# Changing a minibinder against a Chitinophagaceae acyl-CoA thioesterase

The target is an acyl-CoA thioesterase from Chitinophagaceae.

Target sequence: MELKNSKFSTIIKVEQQHLDDVNHVNNVIYVQWMQDIASMHWNAYASDKLKDEVLWMIKRHEIDYYNQAFLHDELLMTTWTGEYSNVTWKRHYEIIRPADNKKIIVAASVWIPLDRKTQRPRRIDSELINMFA

Starting binder: SALEEFLATLPTPEQRERFRRLFRGLLARFREARRQGERRIAVVVNGYVYDLSDPRQREAFRRAMIEAARRQLLRAEF

Predicted structure:
């Protein structure tokens, strides 16, 4: 049986500050967008209690670049959670340009939940797992 | 509909076609997600979260996208 199927999307307008010297979206900006959408997804579903208790730390990003994005492009960025262990949780991302259905990036990251007070890893328990249902 | 009314306000055929392609692409993407069994489809526009599983929120999303496009167009036209 599949894990949770909840996908979370945002629409991003490419602006001048996102571009590199050759007028493509700077590859580093995609990392910022990955962290932004993960934060939006968490904040949309996490209780105030969990927001006060949990700090998410990034362990790893993996990014495949497919097509360039340009000034004024409208992009659909989508994220969803994947496999988890006792203390790690994988997150998936994609960016497409809907106007021409071009894939821009496909990415994944591994996150570690920390206890805000102790700053030590906390267990990924049923409370965390059910939150993204 | 509200989309066609919005498109009719755009000054050029190129702008009308650009936004038509955008909205068509978004709808196609969300229809495909539903065919694949996605139970909840949430999207954020300008900081507001829309759950596209709910018909009222789908309509609010459409209005928000049209309004965002209007603001974007006004900036682009100087």
């Amino acid at each position: 049986m599949e894990l949770k199927n909840s996908k979370f999307s945002t629409i991003i307008k490419v602006e001048q500050q996102h571009l590199d010297d050759v007028n493509h979206v700077n590859n580093v900006i995609y990392v910022q967008w990955m962290q932004d959408i993960a934060s939006m997804h968490w904040n949309a579903y996490a209780s105030d209690k969990l927001k006060d208790e949990v700090l998410w730390m990034i362990k790893r990003h993996e990014i495949d670049y497919y097509n360039q994005a340009f000034l004024h492009d409208e992009l659909l960025m989508t994220t969803w959670t994947g496999e988890y262990s006792n203390v790690t949780w994988k997150r998936h991302y994609e960016i497409i340009r809907p106007a021409d259905n071009k894939k821009i990036i496909v990415a994944a990251s591994v996150w570690i939940p920390l206890d805000r007070k102790t700053q030590r890893p906390r267990r990924i328990d049923s409370e965390l797992i059910n939150m993204f249902a | 509909s509200a989309l066609e009314e919005f498109l009719a306000t755009l000054p050029t055929p190129e702008q009308r076609e650009r936004f038509r392609r955008l909205f068509r692409g978004l709808l196609a993407r969300f229809r495909e997600a539903r065919r694949q069994g996605e139970r909840r489809i949430a999207v954020v526009v300008n900081g507001y979260v829309y759950d596209l599983s709910d018909p009222r929120q789908r309509e609010a999303f459409r209005r928000a996208m049209i309004e965002a496009a209007r603001r974007q167009l006004l900036r682009a036209e100087f």

All structures and binding effects described here are computed predictions, not measurements.

## 1. R21N+G25M

What does R21N+G25M do to the binder's second helix?

Prediction: The effect is negative. Binder Arg21 originally rests on target Ala99 and hydrogen-bonds to its backbone, while Gly25 grazes target Pro98. Asparagine may fall short, or methionine may crowd the loop, but the mutant's placement is too uncertain to tell.

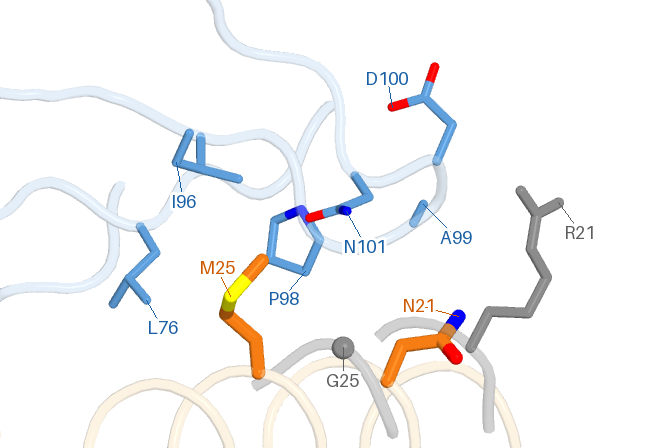
R21N+G25M near target Pro98 and Ala99, with old side chains gray, new ones orange and target residues blue. In every panel, a dashed line is a polar contact in that particular model; the text goes by what most predictions agree on, which may be fewer bonds.

## 2. L26A+R29E

How does the same helix take L26A+R29E?

Prediction: The pair is deleterious, leaving no reliable pose. Binder Leu26 lies against target Ile11, Leu76 and Pro98, a hydrophobic patch that alanine probably underfills. Glutamate replaces Arg29's salt bridge to target Glu94 with possible repulsion.

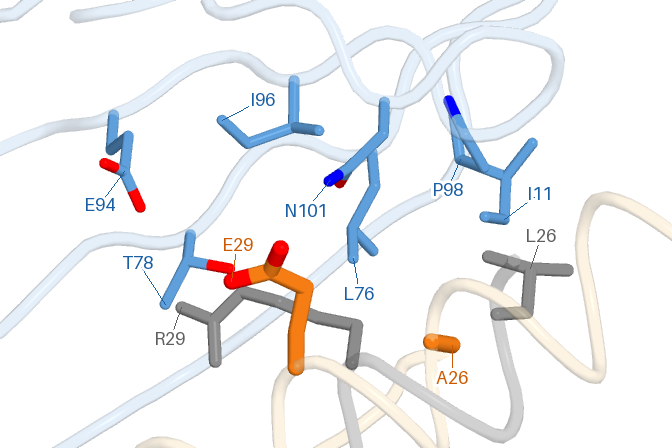
L26A+R29E with target Ile11, Leu76, Glu94 and Pro98.

## 3. E38N+V43T

What follows from E38N+V43T, in a loop and the first strand?

Prediction: The mutant is less likely to bind, and its position is unresolved. Asparagine lacks the charge that pairs binder Glu38 with target Lys7. Threonine brings a hydroxyl to where Val43 meets target Ser9 and Ile11, perhaps an unwelcome polar addition.

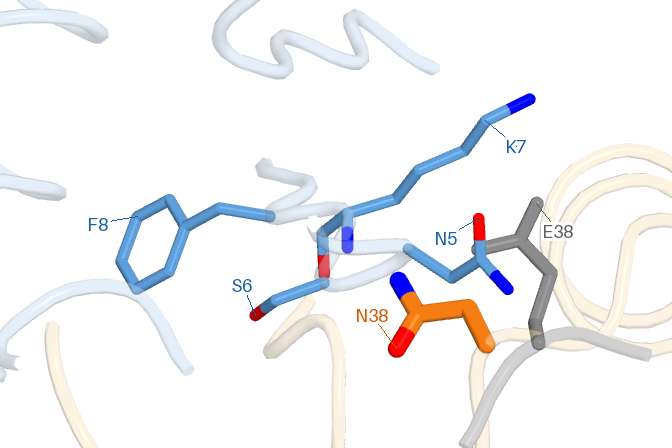
E38N beside target Ser6 and Lys7, overlaid on the earlier design's pose.

## 4. L22F+L26Y

What happens when L22F+L26Y makes two leucines aromatic?

Prediction: The effect is negative, with no dependable docking. Binder Leu22 touches target Glu74 and Pro98, next to Leu26's patch. Two rigid rings may be too bulky here.

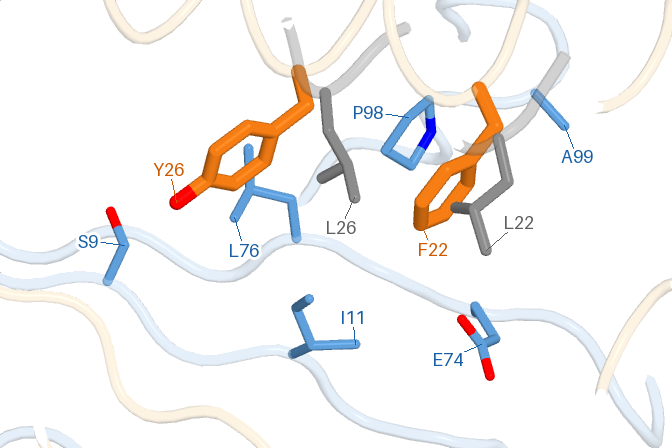
L22F+L26Y facing target Ile11, Glu74, Leu76 and Pro98.

## 5. G37Q+F61M

How does G37Q+F61M fare?

Prediction: It is deleterious, and the model cannot settle on a complex. Binder Gly37 has no steady target contact, though its loop may need glycine's flexibility. In the third helix, methionine may cover target Ile11 less well than Phe61 does.

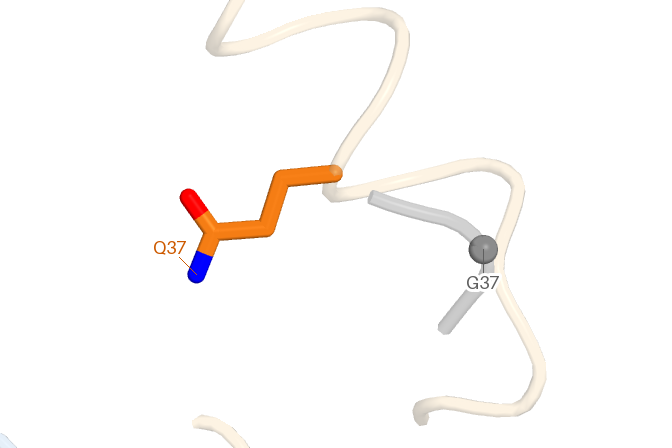
G37Q overlaid on the earlier design's pose, with no target residue close enough to draw.

## 6. R21M+V43H

And R21M+V43H?

Prediction: Binding becomes less likely and the pose uncertain. Methionine cannot donate binder Arg21's hydrogen bond to target Ala99. Histidine, larger and more polar than Val43, may sit poorly against target Ile11.

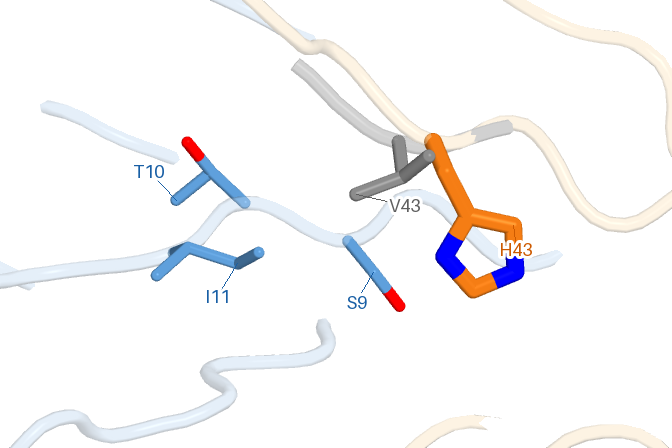
V43H beside target Ser9, Thr10 and Ile11.

## 7. R21I+G25M

What if the change is R21I+G25M?

Prediction: This pair is deleterious and yields no trustworthy placement. Isoleucine also forfeits the side-chain hydrogen bond to target Ala99. Since binder Met25 is present here as in the first mutant, neither position can be blamed alone.

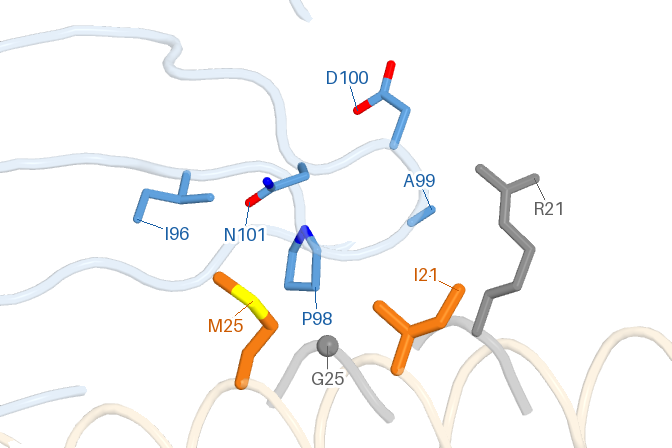
R21I+G25M near target Pro98, Ala99 and Asp100.

## 8. A42E+Q72I

Where does A42E+Q72I lead?

Prediction: The effect is negative, with the binding geometry in doubt. Binder Ala42 pairs its backbone with target Lys7 and Ser9, and a charge may fit badly at that junction. Isoleucine cannot reproduce Gln72's hydrogen bond to target Lys13.

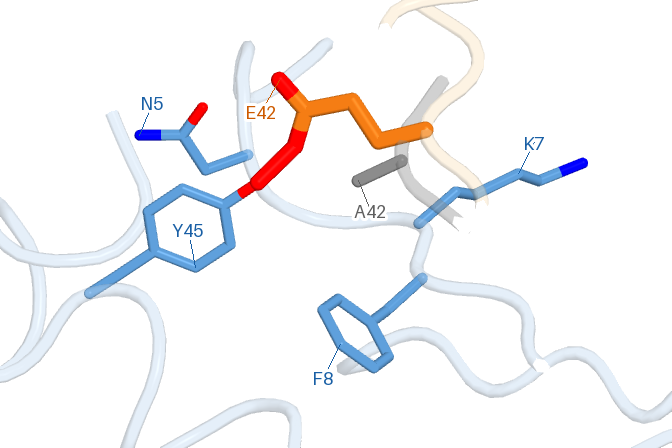
A42E near target Lys7, Phe8 and Tyr45.

## 9. L26E+E38D

What comes of L26E+E38D?

Prediction: The mutant is less likely to bind and finds no clear position. Binder Glu26 would put a charge against target Ile11 and Leu76, probably at a cost in lost hydration. Asp38 keeps its charge but has less reach toward target Lys7.

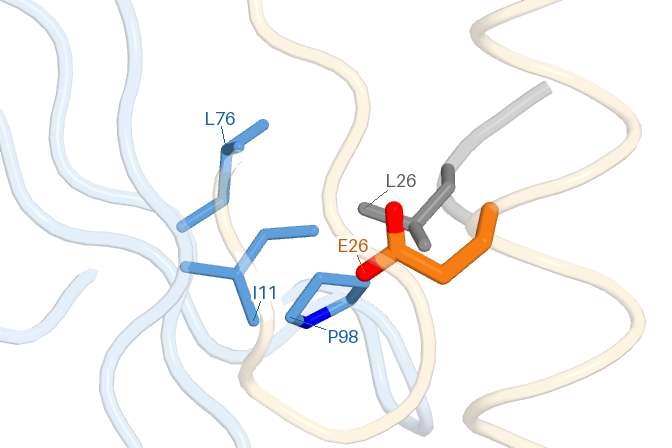
L26E near target Ile11, Leu76 and Pro98, overlaid on the earlier design's pose.

## 10. R21Y+E38R

How does the interface respond to R21Y+E38R?

Prediction: The changes are deleterious, and no convincing complex emerges. Tyrosine may not mimic binder Arg21's flexible reach to target Ala99, while Arg38 could repel target Lys7.

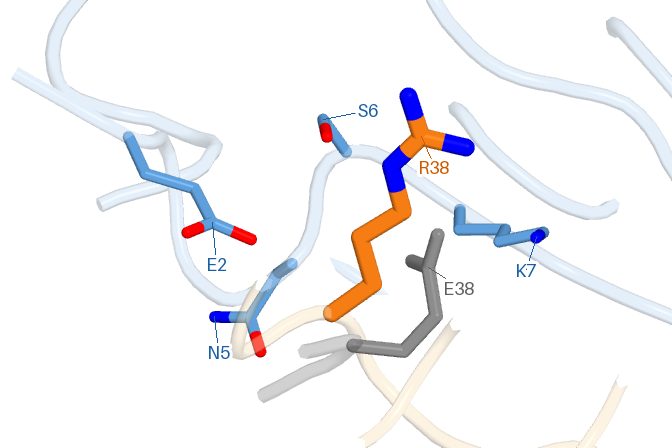
E38R near target Asn5, Ser6 and Lys7.

## 11. L26E+V43A

What about L26E+V43A?

Prediction: The effect is negative, without a reliable pose. Binder Leu26 and Val43 both cover target Ile11, so charging one and shortening the other plausibly undermines that hydrophobic contact from two sides.

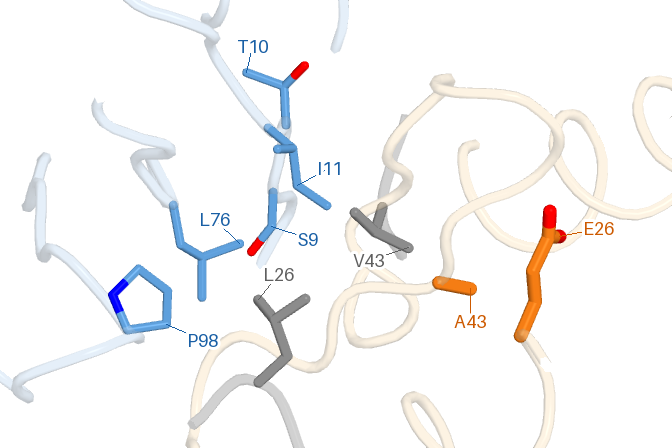
L26E+V43A around target Ile11 and Leu76, overlaid on the earlier design's pose.

## 12. R21G+V49A

What does trimming side chains with R21G+V49A do?

Prediction: Binding is less likely, and placement is ambiguous. Glycine removes the side chain that meets target Ala99 and may loosen the helix. On the binder's second strand, alanine offers target Phe8 less surface than Val49. The starting design remains the current lead.

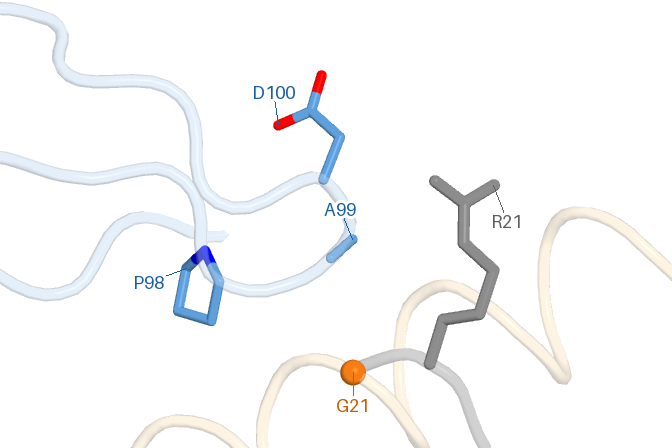
R21G beside target Pro98, Ala99 and Asp100.

## 13. L26I+V45H

How does L26I+V45H compare?

Prediction: The effect is strongly positive, making this the current lead. Binder Ile26 keeps only target Pro98 of leucine's partners. His45 brushes target Ile11, whereas Val45 had no steady contact. Binder Phe30 gains packing on target Ser9, and Val44 on Thr10, while Gln72 stops packing on Lys13. The binder may sit better along the target strand, but these modest shifts do not explain so large a gain or single out either change.

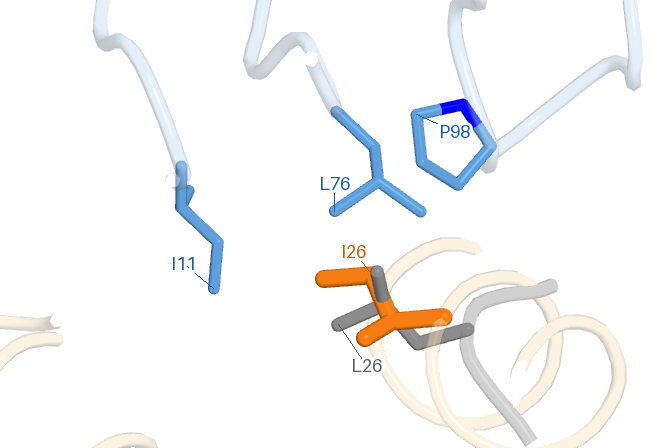
L26I with target Ile11, Leu76 and Pro98.

## 14. R29P+E38Q

What happens on adding R29P+E38Q?

Prediction: The pair is beneficial and joins the current lead. Both salt bridges, to target Glu94 and Lys7, disappear, so neither seems essential. Binder Pro29 keeps target Leu76 but loses Ile96, and Gln38 skims target Lys4 through Lys7.

Binder Ile26 and Val43 gain packing on target Ile11, and Val44 pairs with its backbone. This may outweigh lost contacts between binder Leu22, Arg40 and Met65 and target Pro98, Lys7 and Ile11, respectively.

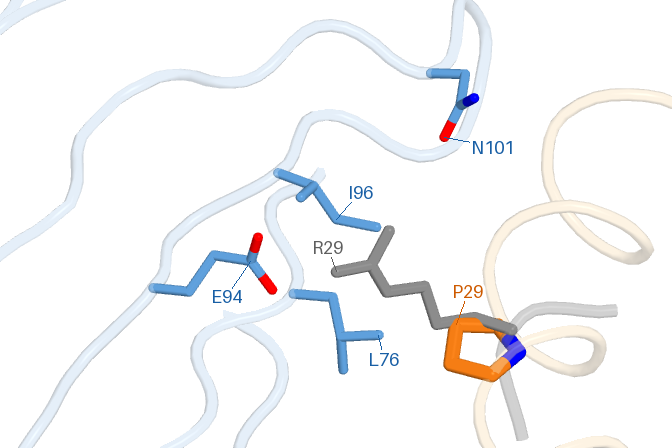
R29P near target Leu76, Glu94 and Ile96.

## 15. A42F+F61M

How does the current lead take A42F+F61M?

Prediction: The effect is negative, so both changes are dropped. Binder Phe42 keeps alanine's contacts with target Phe8 and Ser9 and adds Ala44 and Tyr45. However, Met61 only grazes target Ile11, Ile26 loses it, and Pro29 leaves target Leu76. Poorer coverage of this patch may cost more than the new ring supplies.

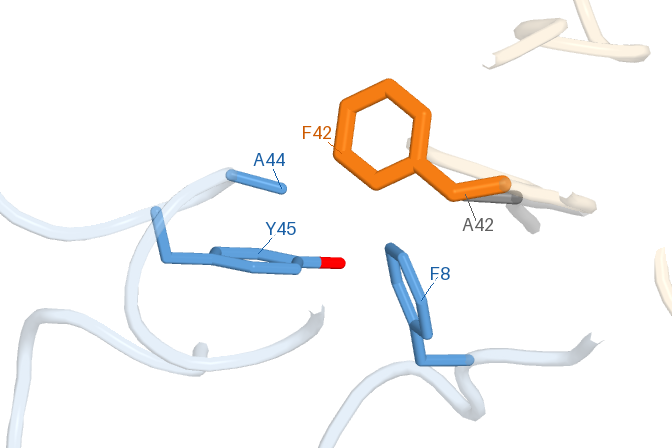
A42F with target Phe8, Ala44 and Tyr45.

## 16. R24G+V49M

What does R24G+V49M bring?

Prediction: The mutant is more likely to bind and becomes the current lead. Binder position 24 has no steady target contact before or after. Val49 only brushes target Phe8, whereas Met49 lies against Phe8 and Ala44. That reach is a plausible cause, though it is not tested alone. Binder Arg40 also gains target Ser6, and Gln72 hydrogen-bonds to target Lys13 and Glu74, while Pro29 loses Leu76.

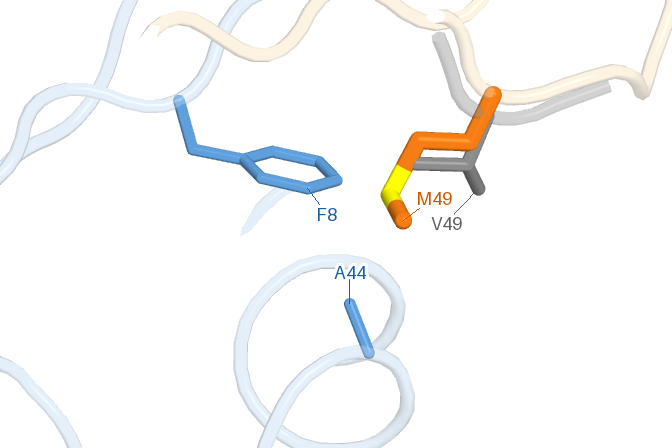
V49M beside target Phe8 and Ala44.

## What this target wants

The best design carries R24G+L26I+R29P+E38Q+V45H+V49M. It is predicted to be far more likely to bind than the start, with a confidently modelled interface.

Final binder: SALEEFLATLPTPEQRERFRRLFGGILAPFREARRQGQRRIAVVHNGYMYDLSDPRQREAFRRAMIEAARRQLLRAEF

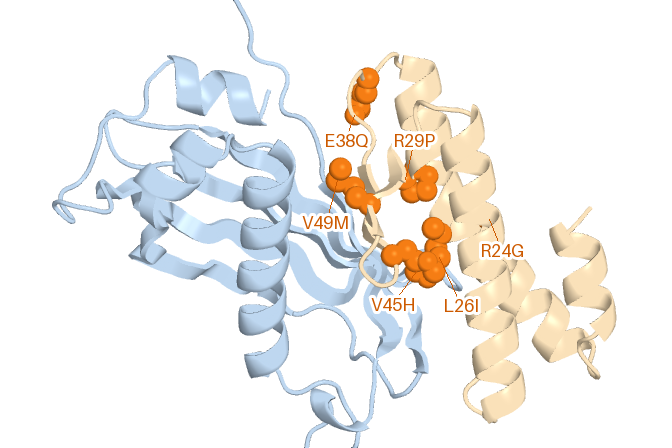
The whole final complex, with the target pale blue, the binder pale orange and changed side chains as orange spheres.

The predictions favor strand pairing from binder Ala42 and Val44 to target Ser9 through Ile11, flanked by hydrophobic packing. Around target Ile11, they favor branched aliphatic side chains at binder 26 and 43 and phenylalanine at 61, with His45 alongside. Binder Phe30 covers target Leu76, and a long hydrophobic side chain at 49 reaches target Phe8 and Ala44. At the edges, they favor keeping binder Arg21 and Leu22 by the target's Pro98–Ala99 loop and polar Gln72 by Lys13. The original salt bridges appear dispensable.

The modelled results argue against replacing binder Arg21, a charged, tiny or aromatic residue at 26, a polar or smaller one at 43, and methionine at 25 or 61. Because every mutant carries two changes, these preferences remain inferences.